# A nanobody interface on the transcriptional regulator TrmB

The target is the archaeal sugar-specific transcriptional regulator TrmB, or possibly one domain of it.

Target sequence: MMQQPQAATLPAELNSPRAKLVYLYLSTHGGATLSELQDGLNMKKLSLYSILRTLTDQQLVARDADYYAPQ

Starting nanobody, with both chains numbered sequentially from their first residue: QVKLEESGGGLVQAGGSLRLSCAASERTDSIYFMAWFRQAPGAEREFVAVINVPGDRTYYADSVKGRFTISRDNAKVTVYLQMNNLKREDTAVYFCAVKVSPRGGPFSPGGYYWGQGTQVTVSS

Here is the predicted structure of the unmutated complex.
Amino acid sequence: MMQQPQAATLPAELNSPRAKLVYLYLSTHGGATLSELQDGLNMKKLSLYSILRTLTDQQLVARDADYYAPQ
Amino acid sequence: QVKLEESGGGLVQAGGSLRLSCAASERTDSIYFMAWFRQAPGAEREFVAVINVPGDRTYYADSVKGRFTISRDNAKVTVYLQMNNLKREDTAVYFCAVKVSPRGGPFSPGGYYWGQGTQVTVSS
């Protein structure tokens, strides 16, 4: 696996530190539930919903019920 | 190619227990999720439980939480489902499933390789 690891490369369109953290967490953990993101990043649910909606709209993550997986 | 073989199904009284086993022919380093799904007659295949390959993250359908436990053997490519306090509604064919990528998430049937299934029948 010598494609540049997803964990080491952030998409240029992510401009907020929180969005970068969420994306990096999902990439390095192979996905996570909303609760796992809340606990792992100590972020409020409303902030996470907004960021995850953006990441999903940009097709950087996919949603499977309450689980968010890298794309 | 992954080949999956389930065992441990059978007939059990309500309130009883069963343990399902599934052996995979492929090495665990190519498998990301190991899961159990089930399908009752006339219904769609539904998610039951999933474990990641390191074994530190498990997820369950709400209908089985607290009654079913998924686990895997560290030394073998084997996943287990311990089913306690079985109910008539648990009657179904149980399918072992593996996913070789984190893409698309663990709860939907897409992207899984499937076993042949083992019947679990819960009688009154």
């Amino acid at each position: 696996m010598m494609q540049q690891p997803q964990a080491a490369t952030l998409p240029a369109e992510l401009n907020s530190p929180r969005a970068k953290l969420v994306y990096l967490y999902l990439s390095t953990h192979g996905g996570a539930t909303l609760s796992e993101l809340q606990d792992g990043l100590n972020m409020k649910k409303l902030s996470l919903y907004s960021i995850l909606r953006t990441l999903t709209d940009q097709q950087l993550v996919a949603r499977d019920a309450d689980y968010y997986a890298p794309q | 190619q992954v080949k999956l073989e389930e065992s441990g199904g059978g007939l059990v009284q309500a309130g009883g227990s069963l343990r399902l086993s599934c052996a995979a022919s492929e090495r665990t380093d190519s498998i990301y999720f190991m899961a159990w799904f089930r399908q009752a007659p006339g219904a769609e295949r539904e998610f039951v439980a999933v474990i990641n390959v390191p074994g530190d993250r498990t997820y369950y359908a709400d209908s089985v939480k607290g009654r079913f436990t998924i686990s895997r053997d560290n030394a073998k490519v084997t996943v287990y489902l311990q089913m306690n306090n079985l109910k008539r509604e648990d009657t179904a064919v149980y399918f072992c499933a593996v996913k070789v990528s984190p893409r698309g998430g663990p709860f939907s049937p897409g992207g899984y390789y499937w076993g042949q299934g083992t019947q679990v029948t819960v009688s009154s």

The structures are computed, and each effect described is an interface score from a structure prediction model, unconfirmed by any experiment.

## CDR3 beside target Pro70 and Gln71

The binder bearing Val100→Tyr/Arg103→Tyr was predicted to stick to the target about as well as the running best, which at this point was the starting design. Both positions lie in CDR3. Residue 100 had no lasting contact with the target as either Val or Tyr. Arg103 only grazed target Ala69 and Pro70, whereas Tyr103 packed against target Pro70 and Gln71. The contacts do not explain why this fuller packing brought no gain. As with every variant that failed to surpass the running best, the changes were not carried forward.

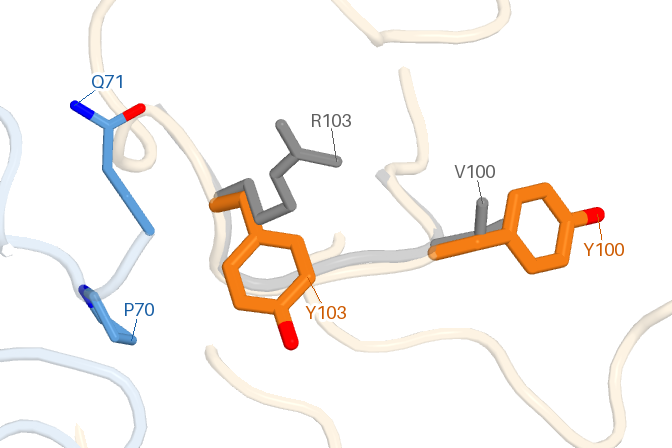
Arg103→Tyr and Val100→Tyr, with the old side chains in gray, the new ones in orange and target Pro70 and Gln71 in blue. Throughout, dashed lines are the polar contacts of just the one model drawn; the description keeps to bonds found in a majority of the models.

## Around target Tyr67

The Tyr59→Arg/Pro102→Asp variant may well bind the target far less tightly than the running best, by the model's estimate. Tyr59, in CDR2, had packed against target Thr33, Glu36 and Tyr67 and hydrogen-bonded to Glu36. Pro102, in CDR3, had rested on target Gly30. The model settled on no reliable placement for the variant, so its new contacts cannot be read. Arginine could in principle pair with Glu36, but it lacks tyrosine's aromatic ring, which may have mattered against Tyr67.

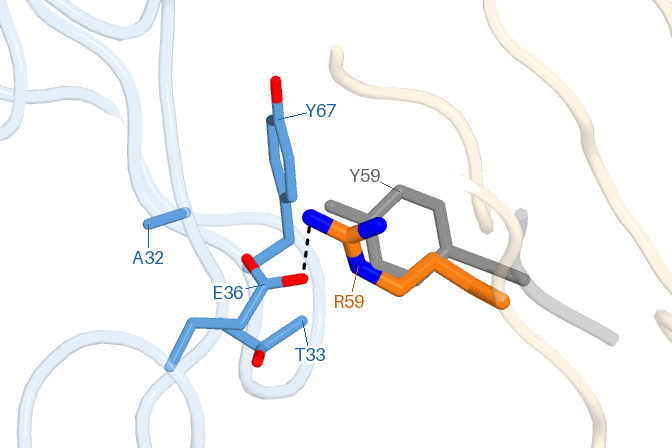
Tyr59→Arg beside target Ala32, Thr33, Glu36 and Tyr67.

Regarding the target, the Gly105→Ser/Pro106→Arg variant was predicted to be a far worse binder than the running best. In CDR3, Gly105 had lightly touched target Asp64, Tyr67 and Ala69, while Pro106 had packed on Tyr67. Again the predicted pose was too uncertain to interpret. Replacing a compact, nonpolar proline with a long, charged arginine probably suited Tyr67 poorly, although the serine may have contributed.

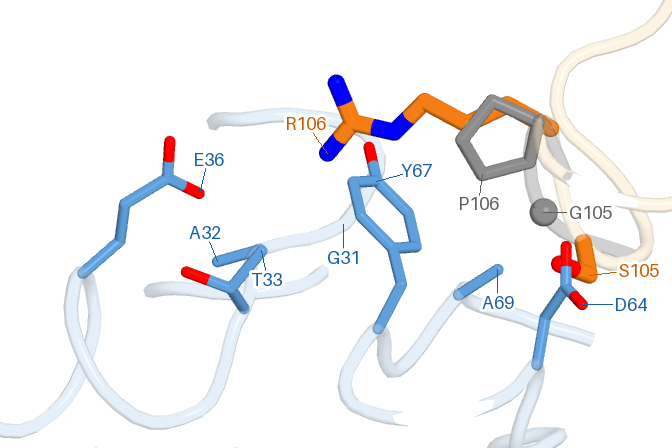
Pro106→Arg and Gly105→Ser, laid onto the earlier design's pose, with target residues including Asp64, Tyr67 and Ala69.

According to the prediction, the Phe33→Leu/Gly104→Thr variant bound the target far worse than the running best. Phe33, in CDR1, had made only slight contact with target Tyr67, and Gly104, in CDR3, had skimmed target Asp64, Ala69 and Pro70. With no dependable pose, the contacts leave the size of the loss unexplained, and the two changes cannot be separated.

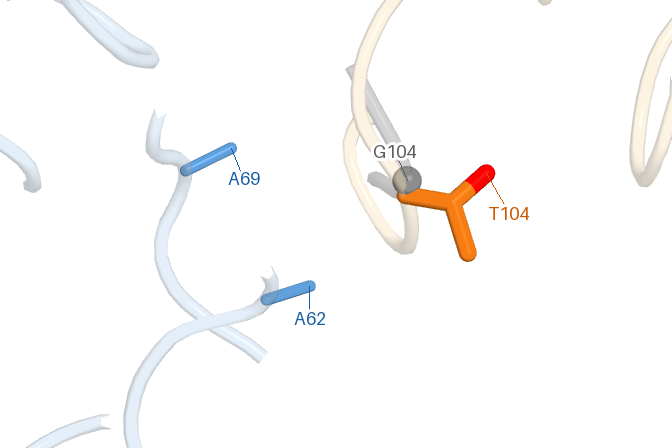
Gly104→Thr near target Ala62 and Ala69.

## Target Asp64 and Glu36

In the Ser108→Arg variant, predicted recognition of the target was poorer. In CDR3, Ser108 had hydrogen-bonded to target Asp64 through both its backbone and its side chain. Arg108 formed a salt bridge with Asp64 instead, but the pose shifted. Phe107 lost its backbone hydrogen bond to Asp64, Tyr32 lost its hydrogen bond to the backbone of target His29, and Tyr59 no longer packed on Thr33. Gly104 gained a backbone-to-backbone hydrogen bond with target Pro70. The new charge pairing probably did not repay what the much larger side chain displaced.

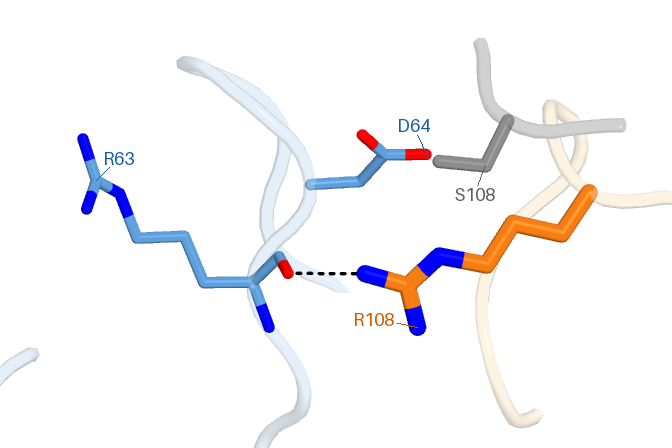
Ser108→Arg beside target Arg63 and Asp64.

The binder bearing Arg57→Ile was predicted to stick to the target far worse than the running best. From CDR2, Arg57 had formed a salt bridge with target Glu36 and hydrogen bonds to Tyr67 and to the backbones of His29 and Gly31. The variant's pose could not be trusted. Isoleucine, however, is uncharged and cannot hydrogen-bond through its side chain, so losing the partner to Glu36 is a likely reason.

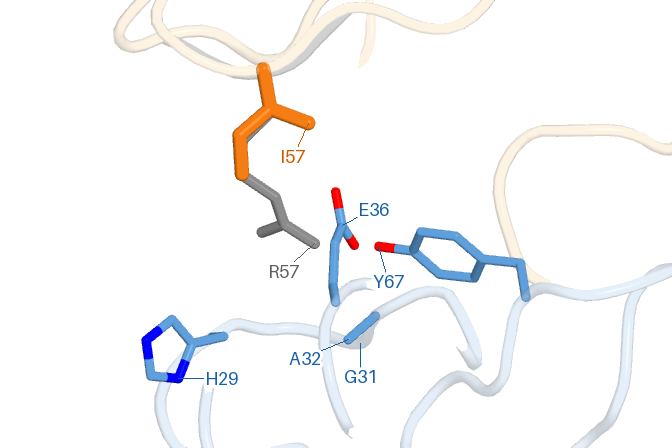
Arg57→Ile, laid onto the earlier design's pose, with target residues including His29, Gly31, Glu36 and Tyr67.

## The CDR3 glycines and Tyr59

The Val100→Tyr/Gly105→Leu variant may well bind the target more tightly than the running best, on the model's evidence. Tyr100 again had no lasting contact. Leu105 packed on target Ala62 and Asp64, where Gly105 had done little more than graze its neighbors. Phe33 now packed on target Gly30, and Arg57 hydrogen-bonded to Tyr25 and packed on Glu36. In exchange, Tyr32 and Arg57 lost hydrogen bonds to the target's backbone at His29 and, for Arg57, also at Gly31. The nonpolar leucine plausibly helped by covering Ala62, though the pair was not tested separately. Tyr100 and Leu105 both entered the running best.

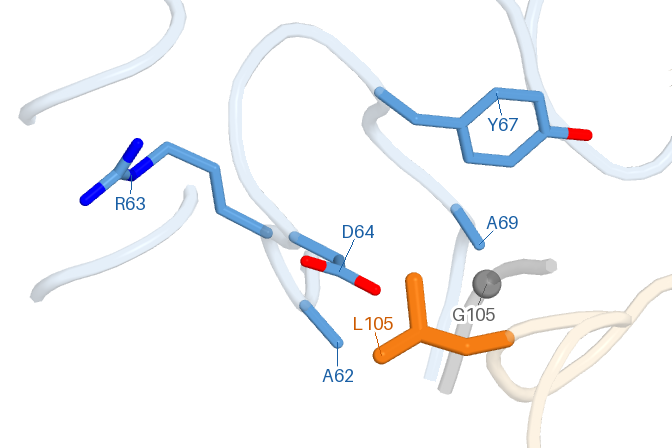
Gly105→Leu among target Ala62, Arg63, Asp64, Tyr67 and Ala69.

Regarding the target, the Tyr59→Asp/Gly104→Asp variant was predicted to be a far worse binder than the running best. Tyr59 had hydrogen-bonded to target Glu36 and packed on Glu36 and Tyr67, while Gly104 had paired backbone to backbone with target Pro70. No trustworthy pose emerged. An aspartate at 59 would put a negative charge near that of Glu36, a probable source of repulsion, but the change at 104 may also have done harm.

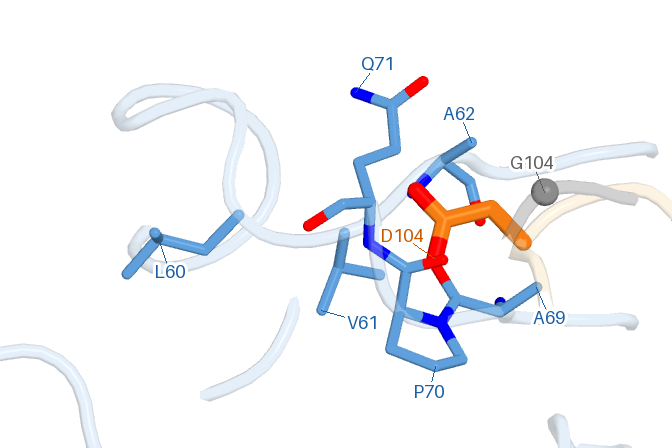
Gly104→Asp, laid onto the earlier design's pose, with target residues including Ala62, Ala69, Pro70 and Gln71.

According to the prediction, the Tyr59→Phe/Arg103→His variant bound the target worse than the running best. His103 kept the contacts of Arg103, packing on target Pro70 and Gln71 and hydrogen-bonding to the backbone of Gln71. Phe59 still packed on Tyr67 but lost both its hydrogen bond to Glu36 and its packing there. Arg57 regained hydrogen bonds to the backbones of His29 and Gly31 but lost its contact with Tyr25 and its packing on Glu36, and Tyr32 came to rest on target Gln3. Phenylalanine's missing hydroxyl is a likely contributor, though the histidine cannot be excluded.

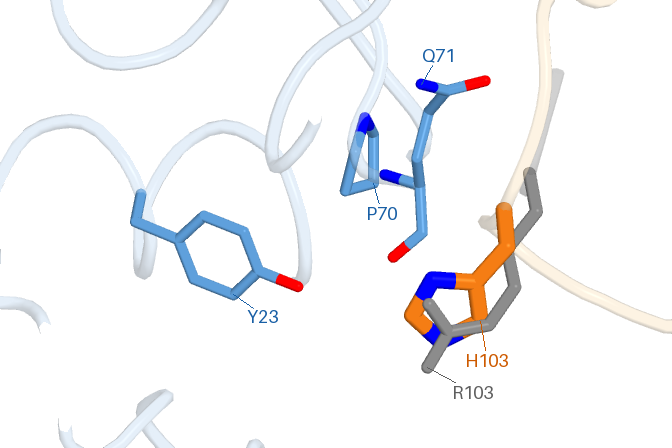
Arg103→His beside target Tyr23, Pro70 and Gln71.

In the Tyr59→Leu variant, predicted recognition of the target was far poorer. Leu59 packed on target Tyr67 but made no contact with Glu36. Arg57 moved much as in the preceding variant, trading Tyr25 and its packing on Glu36 for the backbones of His29 and Gly31. With position 59 changed alone, the loss can be assigned to it: leucine has neither the hydroxyl nor the aromatic ring of tyrosine, and probably needed both.

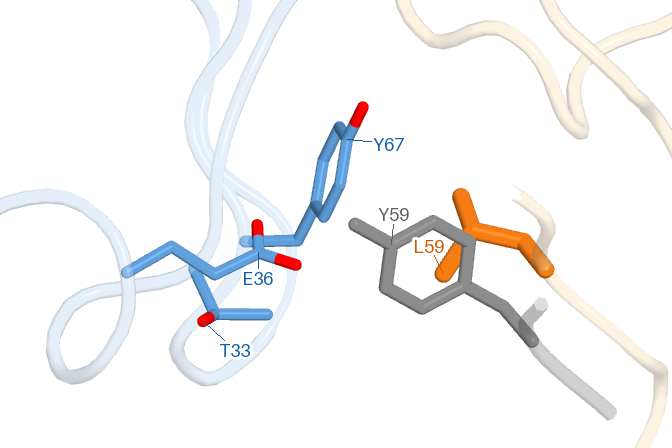
Tyr59→Leu beside target Thr33, Glu36 and Tyr67.

## Positions 103 and 107

The binder bearing Arg103→Tyr was predicted to stick to the target better than the running best. Tyr103 kept the packing on target Pro70 and Gln71 but gave up arginine's hydrogen bond to the backbone of Gln71. The listed contacts therefore do not account for the gain. Nor had the same change helped when paired with Val100→Tyr in the starting design, so its value may depend on the surrounding loop. Tyr103 was carried forward.

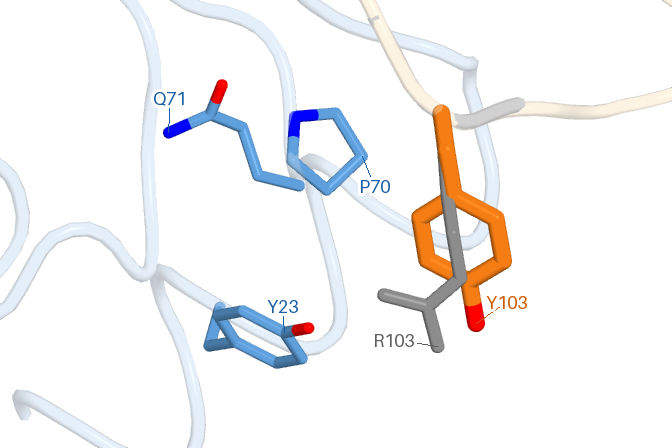
Arg103→Tyr beside target Tyr23, Pro70 and Gln71.

The Tyr103→Asn/Phe107→Trp variant may well bind the target far less tightly than the running best, as modelled. Asn103 still packed on target Pro70 and Gln71. Trp107 kept Phe107's packing on Asp64 and Tyr67 and added a hydrogen bond to Asp64. Elsewhere, Arg57 gained a hydrogen bond to the backbone of Gly31 and Pro102 packed on Pro70, but Tyr59 lost its hydrogen bond to Glu36 and its packing there. That loss may explain part of the decline, and neither change can be blamed individually.

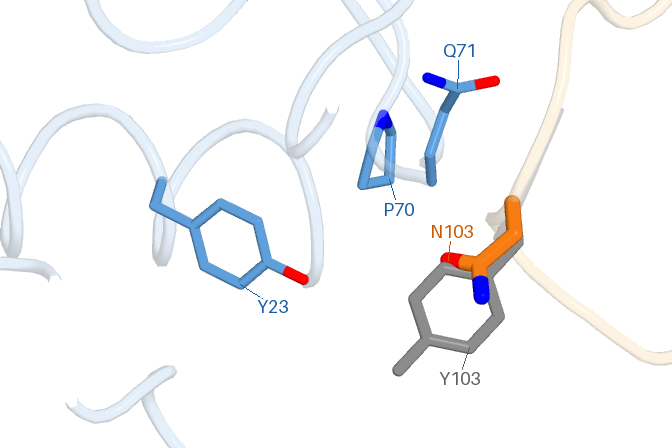
Tyr103→Asn beside target Tyr23, Pro70 and Gln71.

## CDR2 facing target Glu36

Regarding the target, the Tyr59→Trp/Pro102→Met variant was predicted to be a far worse binder than the running best. Tyr59 had held Glu36 and Tyr67, and Pro102 had packed on target Ser27. The variant gave no reliable pose. Tryptophan is aromatic but bulkier than tyrosine and may not have fitted, while the part played by methionine remains unknown.

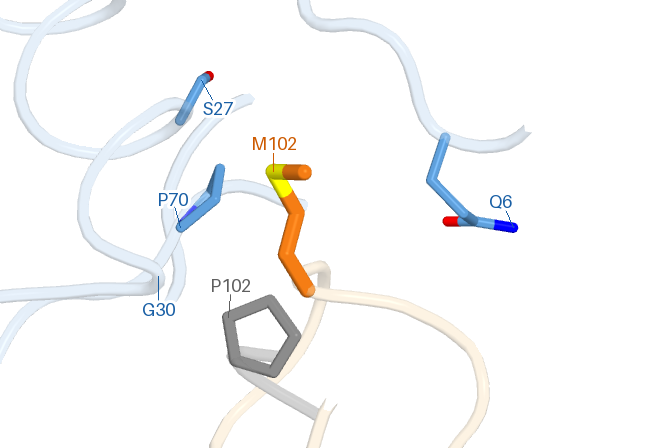
Pro102→Met near target Gln6, Ser27, Gly30 and Pro70.

According to the prediction, the Arg57→Lys/Tyr59→Lys variant bound the target far worse than the running best. Arg57 had hydrogen-bonded to target Tyr25, packed on His29 and Glu36, and formed a salt bridge with Glu36. Lys57 merely packed on Glu36, and Lys59 held nothing steadily. Positive charge alone was apparently no substitute for the arginine and tyrosine together.

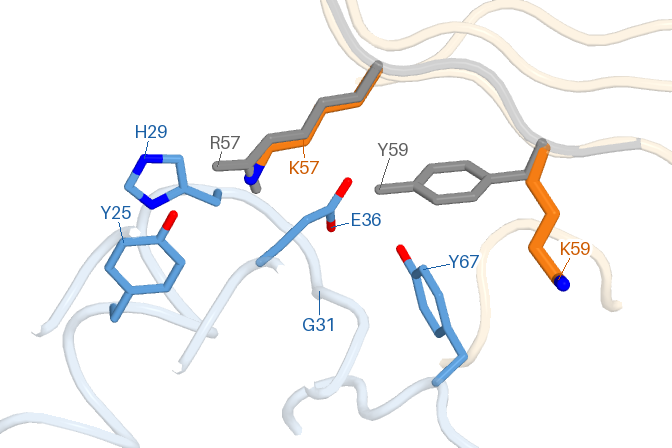
Arg57→Lys and Tyr59→Lys, with the old binder laid onto the new pose and target residues including Tyr25, His29, Glu36 and Tyr67.

## Positions 33, 55, 104 and 105

In the Phe33→Gln/Leu105→Tyr variant, predicted recognition of the target was far poorer. Phe33 had packed on target Gly30, and Leu105 on Ala62 and Asp64. The new pose was unreliable. Both changes replaced a nonpolar side chain with a more polar one, which may have suited these contacts less well, but their effects cannot be divided.

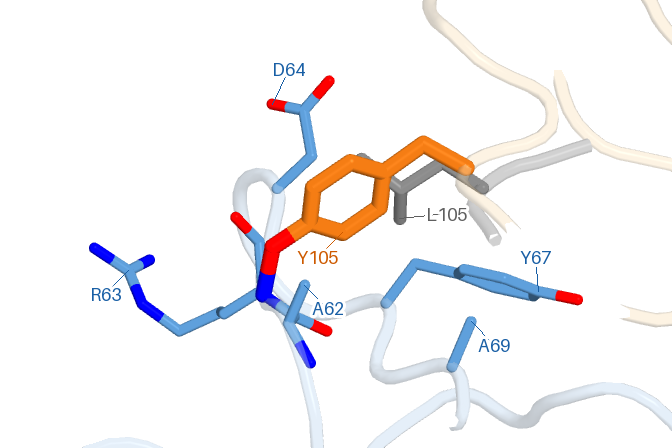
Leu105→Tyr among target Ala62, Arg63, Asp64, Tyr67 and Ala69.

The binder bearing Gly55→Glu/Gly104→Asn was predicted to stick to the target better than the running best. Glu55, in CDR2, packed on target His29, where glycine had made no steady contact. Asn104 preserved the backbone-to-backbone hydrogen bond with Pro70. Tyr32 and Asn52 gained hydrogen bonds to the backbones of Gly30 and His29 respectively, and Tyr59 packed on Thr33. Against this, Phe33 left Gly30, and Arg57 lost its contacts with Tyr25 and His29. The side chain newly available at 55 may have helped, but the pair was never separated. Both changes were carried forward.

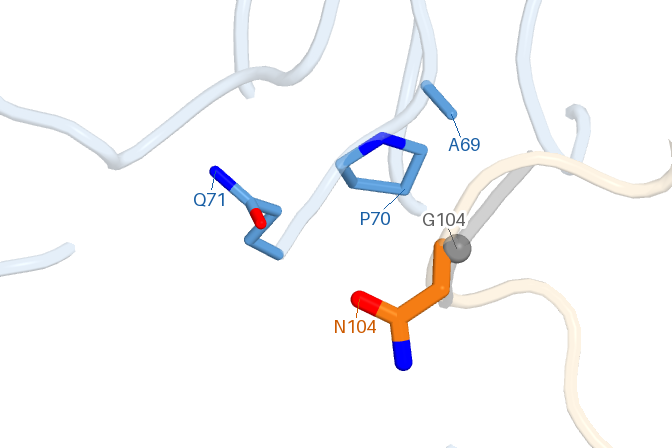
Gly104→Asn beside target Ala69, Pro70 and Gln71.

## Pro102 and Arg57

On its own, the Pro102→Leu variant may well bind the target less tightly than the running best, according to the model. Pro102 had only brushed target Ser27, Gly30 and Pro70. Leu102 packed on Thr28, His29 and Gly30 and made a backbone hydrogen bond to Gln6. Binder Asp29 and Tyr32 also picked up contacts among target Gln3, Gln4 and Gln6, but Tyr32 let go of Gly30 and Leu105 of Ala69. The larger side chain probably disturbed established contacts more than its own compensated.

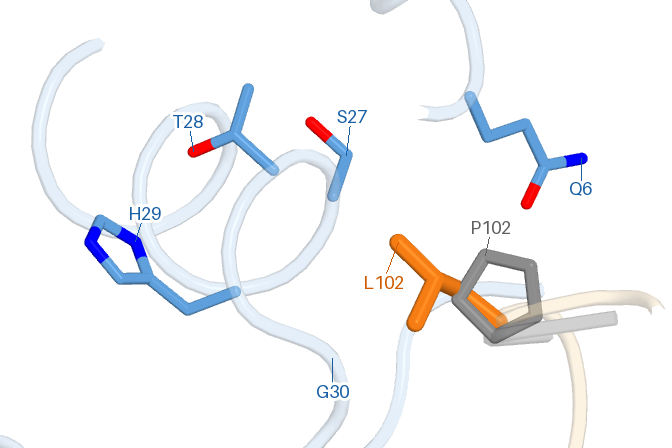
Pro102→Leu beside target Gln6, Ser27, Thr28, His29 and Gly30.

Regarding the target, the Arg57→Phe variant was predicted to be a far worse binder than the running best. Arg57 had packed on target Glu36 and formed a salt bridge with it. No dependable pose was available for Phe57, but phenylalanine carries no charge to pair with Glu36, the likeliest reason for the loss.

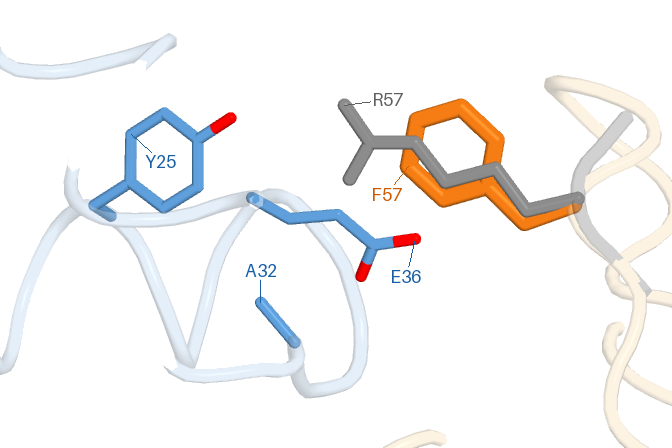
Arg57→Phe, laid onto the earlier design's pose, with target Tyr25, Ala32 and Glu36.

## The final complex

The overall best was the running best carrying Glu55, Tyr100, Tyr103, Asn104 and Leu105. It was predicted to bind far better than the starting design, with a confidently modelled interface.

Final nanobody: QVKLEESGGGLVQAGGSLRLSCAASERTDSIYFMAWFRQAPGAEREFVAVINVPEDRTYYADSVKGRFTISRDNAKVTVYLQMNNLKREDTAVYFCAVKYSPYNLPFSPGGYYWGQGTQVTVSS

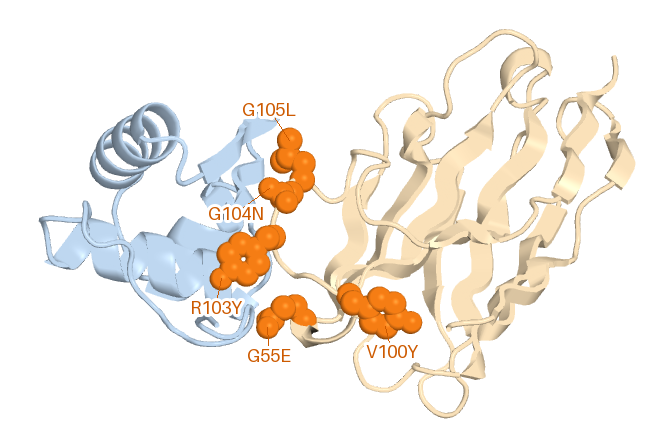
The whole final complex, with the target in pale blue, the binder in pale orange and the side chains that differ from the start as orange spheres.

## What this target wants from a binder

The predictions favor a binder that holds target Glu36 from CDR2 and covers the strand residues from Ala62 to Gln71 with CDR3. Position 57 calls for arginine: Ile and Phe each failed alone, and Lys failed alongside a second change. Position 59 calls for tyrosine, which combines an aromatic ring with a hydroxyl. Leu failed there alone, while Arg, Asp, Phe, Trp and Lys all fared worse in pairs.

In CDR3, a medium-sized nonpolar side chain is favored at 105. Leucine arrived with Tyr100, however, and Ser and Tyr were tried there only in pairs. Tyrosine is favored at 103, though its benefit appeared only in the later background. Asn104 and Glu55 are supported as a pair, not individually. Proline is best kept at 102, where Leu alone was worse, and the small serine at 108, where arginine's salt bridge with Asp64 did not compensate. Phe33, Pro106 and Phe107 are also safer left alone, though each was changed only with a partner.

The predictions advise against removing the positive charge facing Glu36, placing a negative one at 59, or judging a change by its new contacts alone.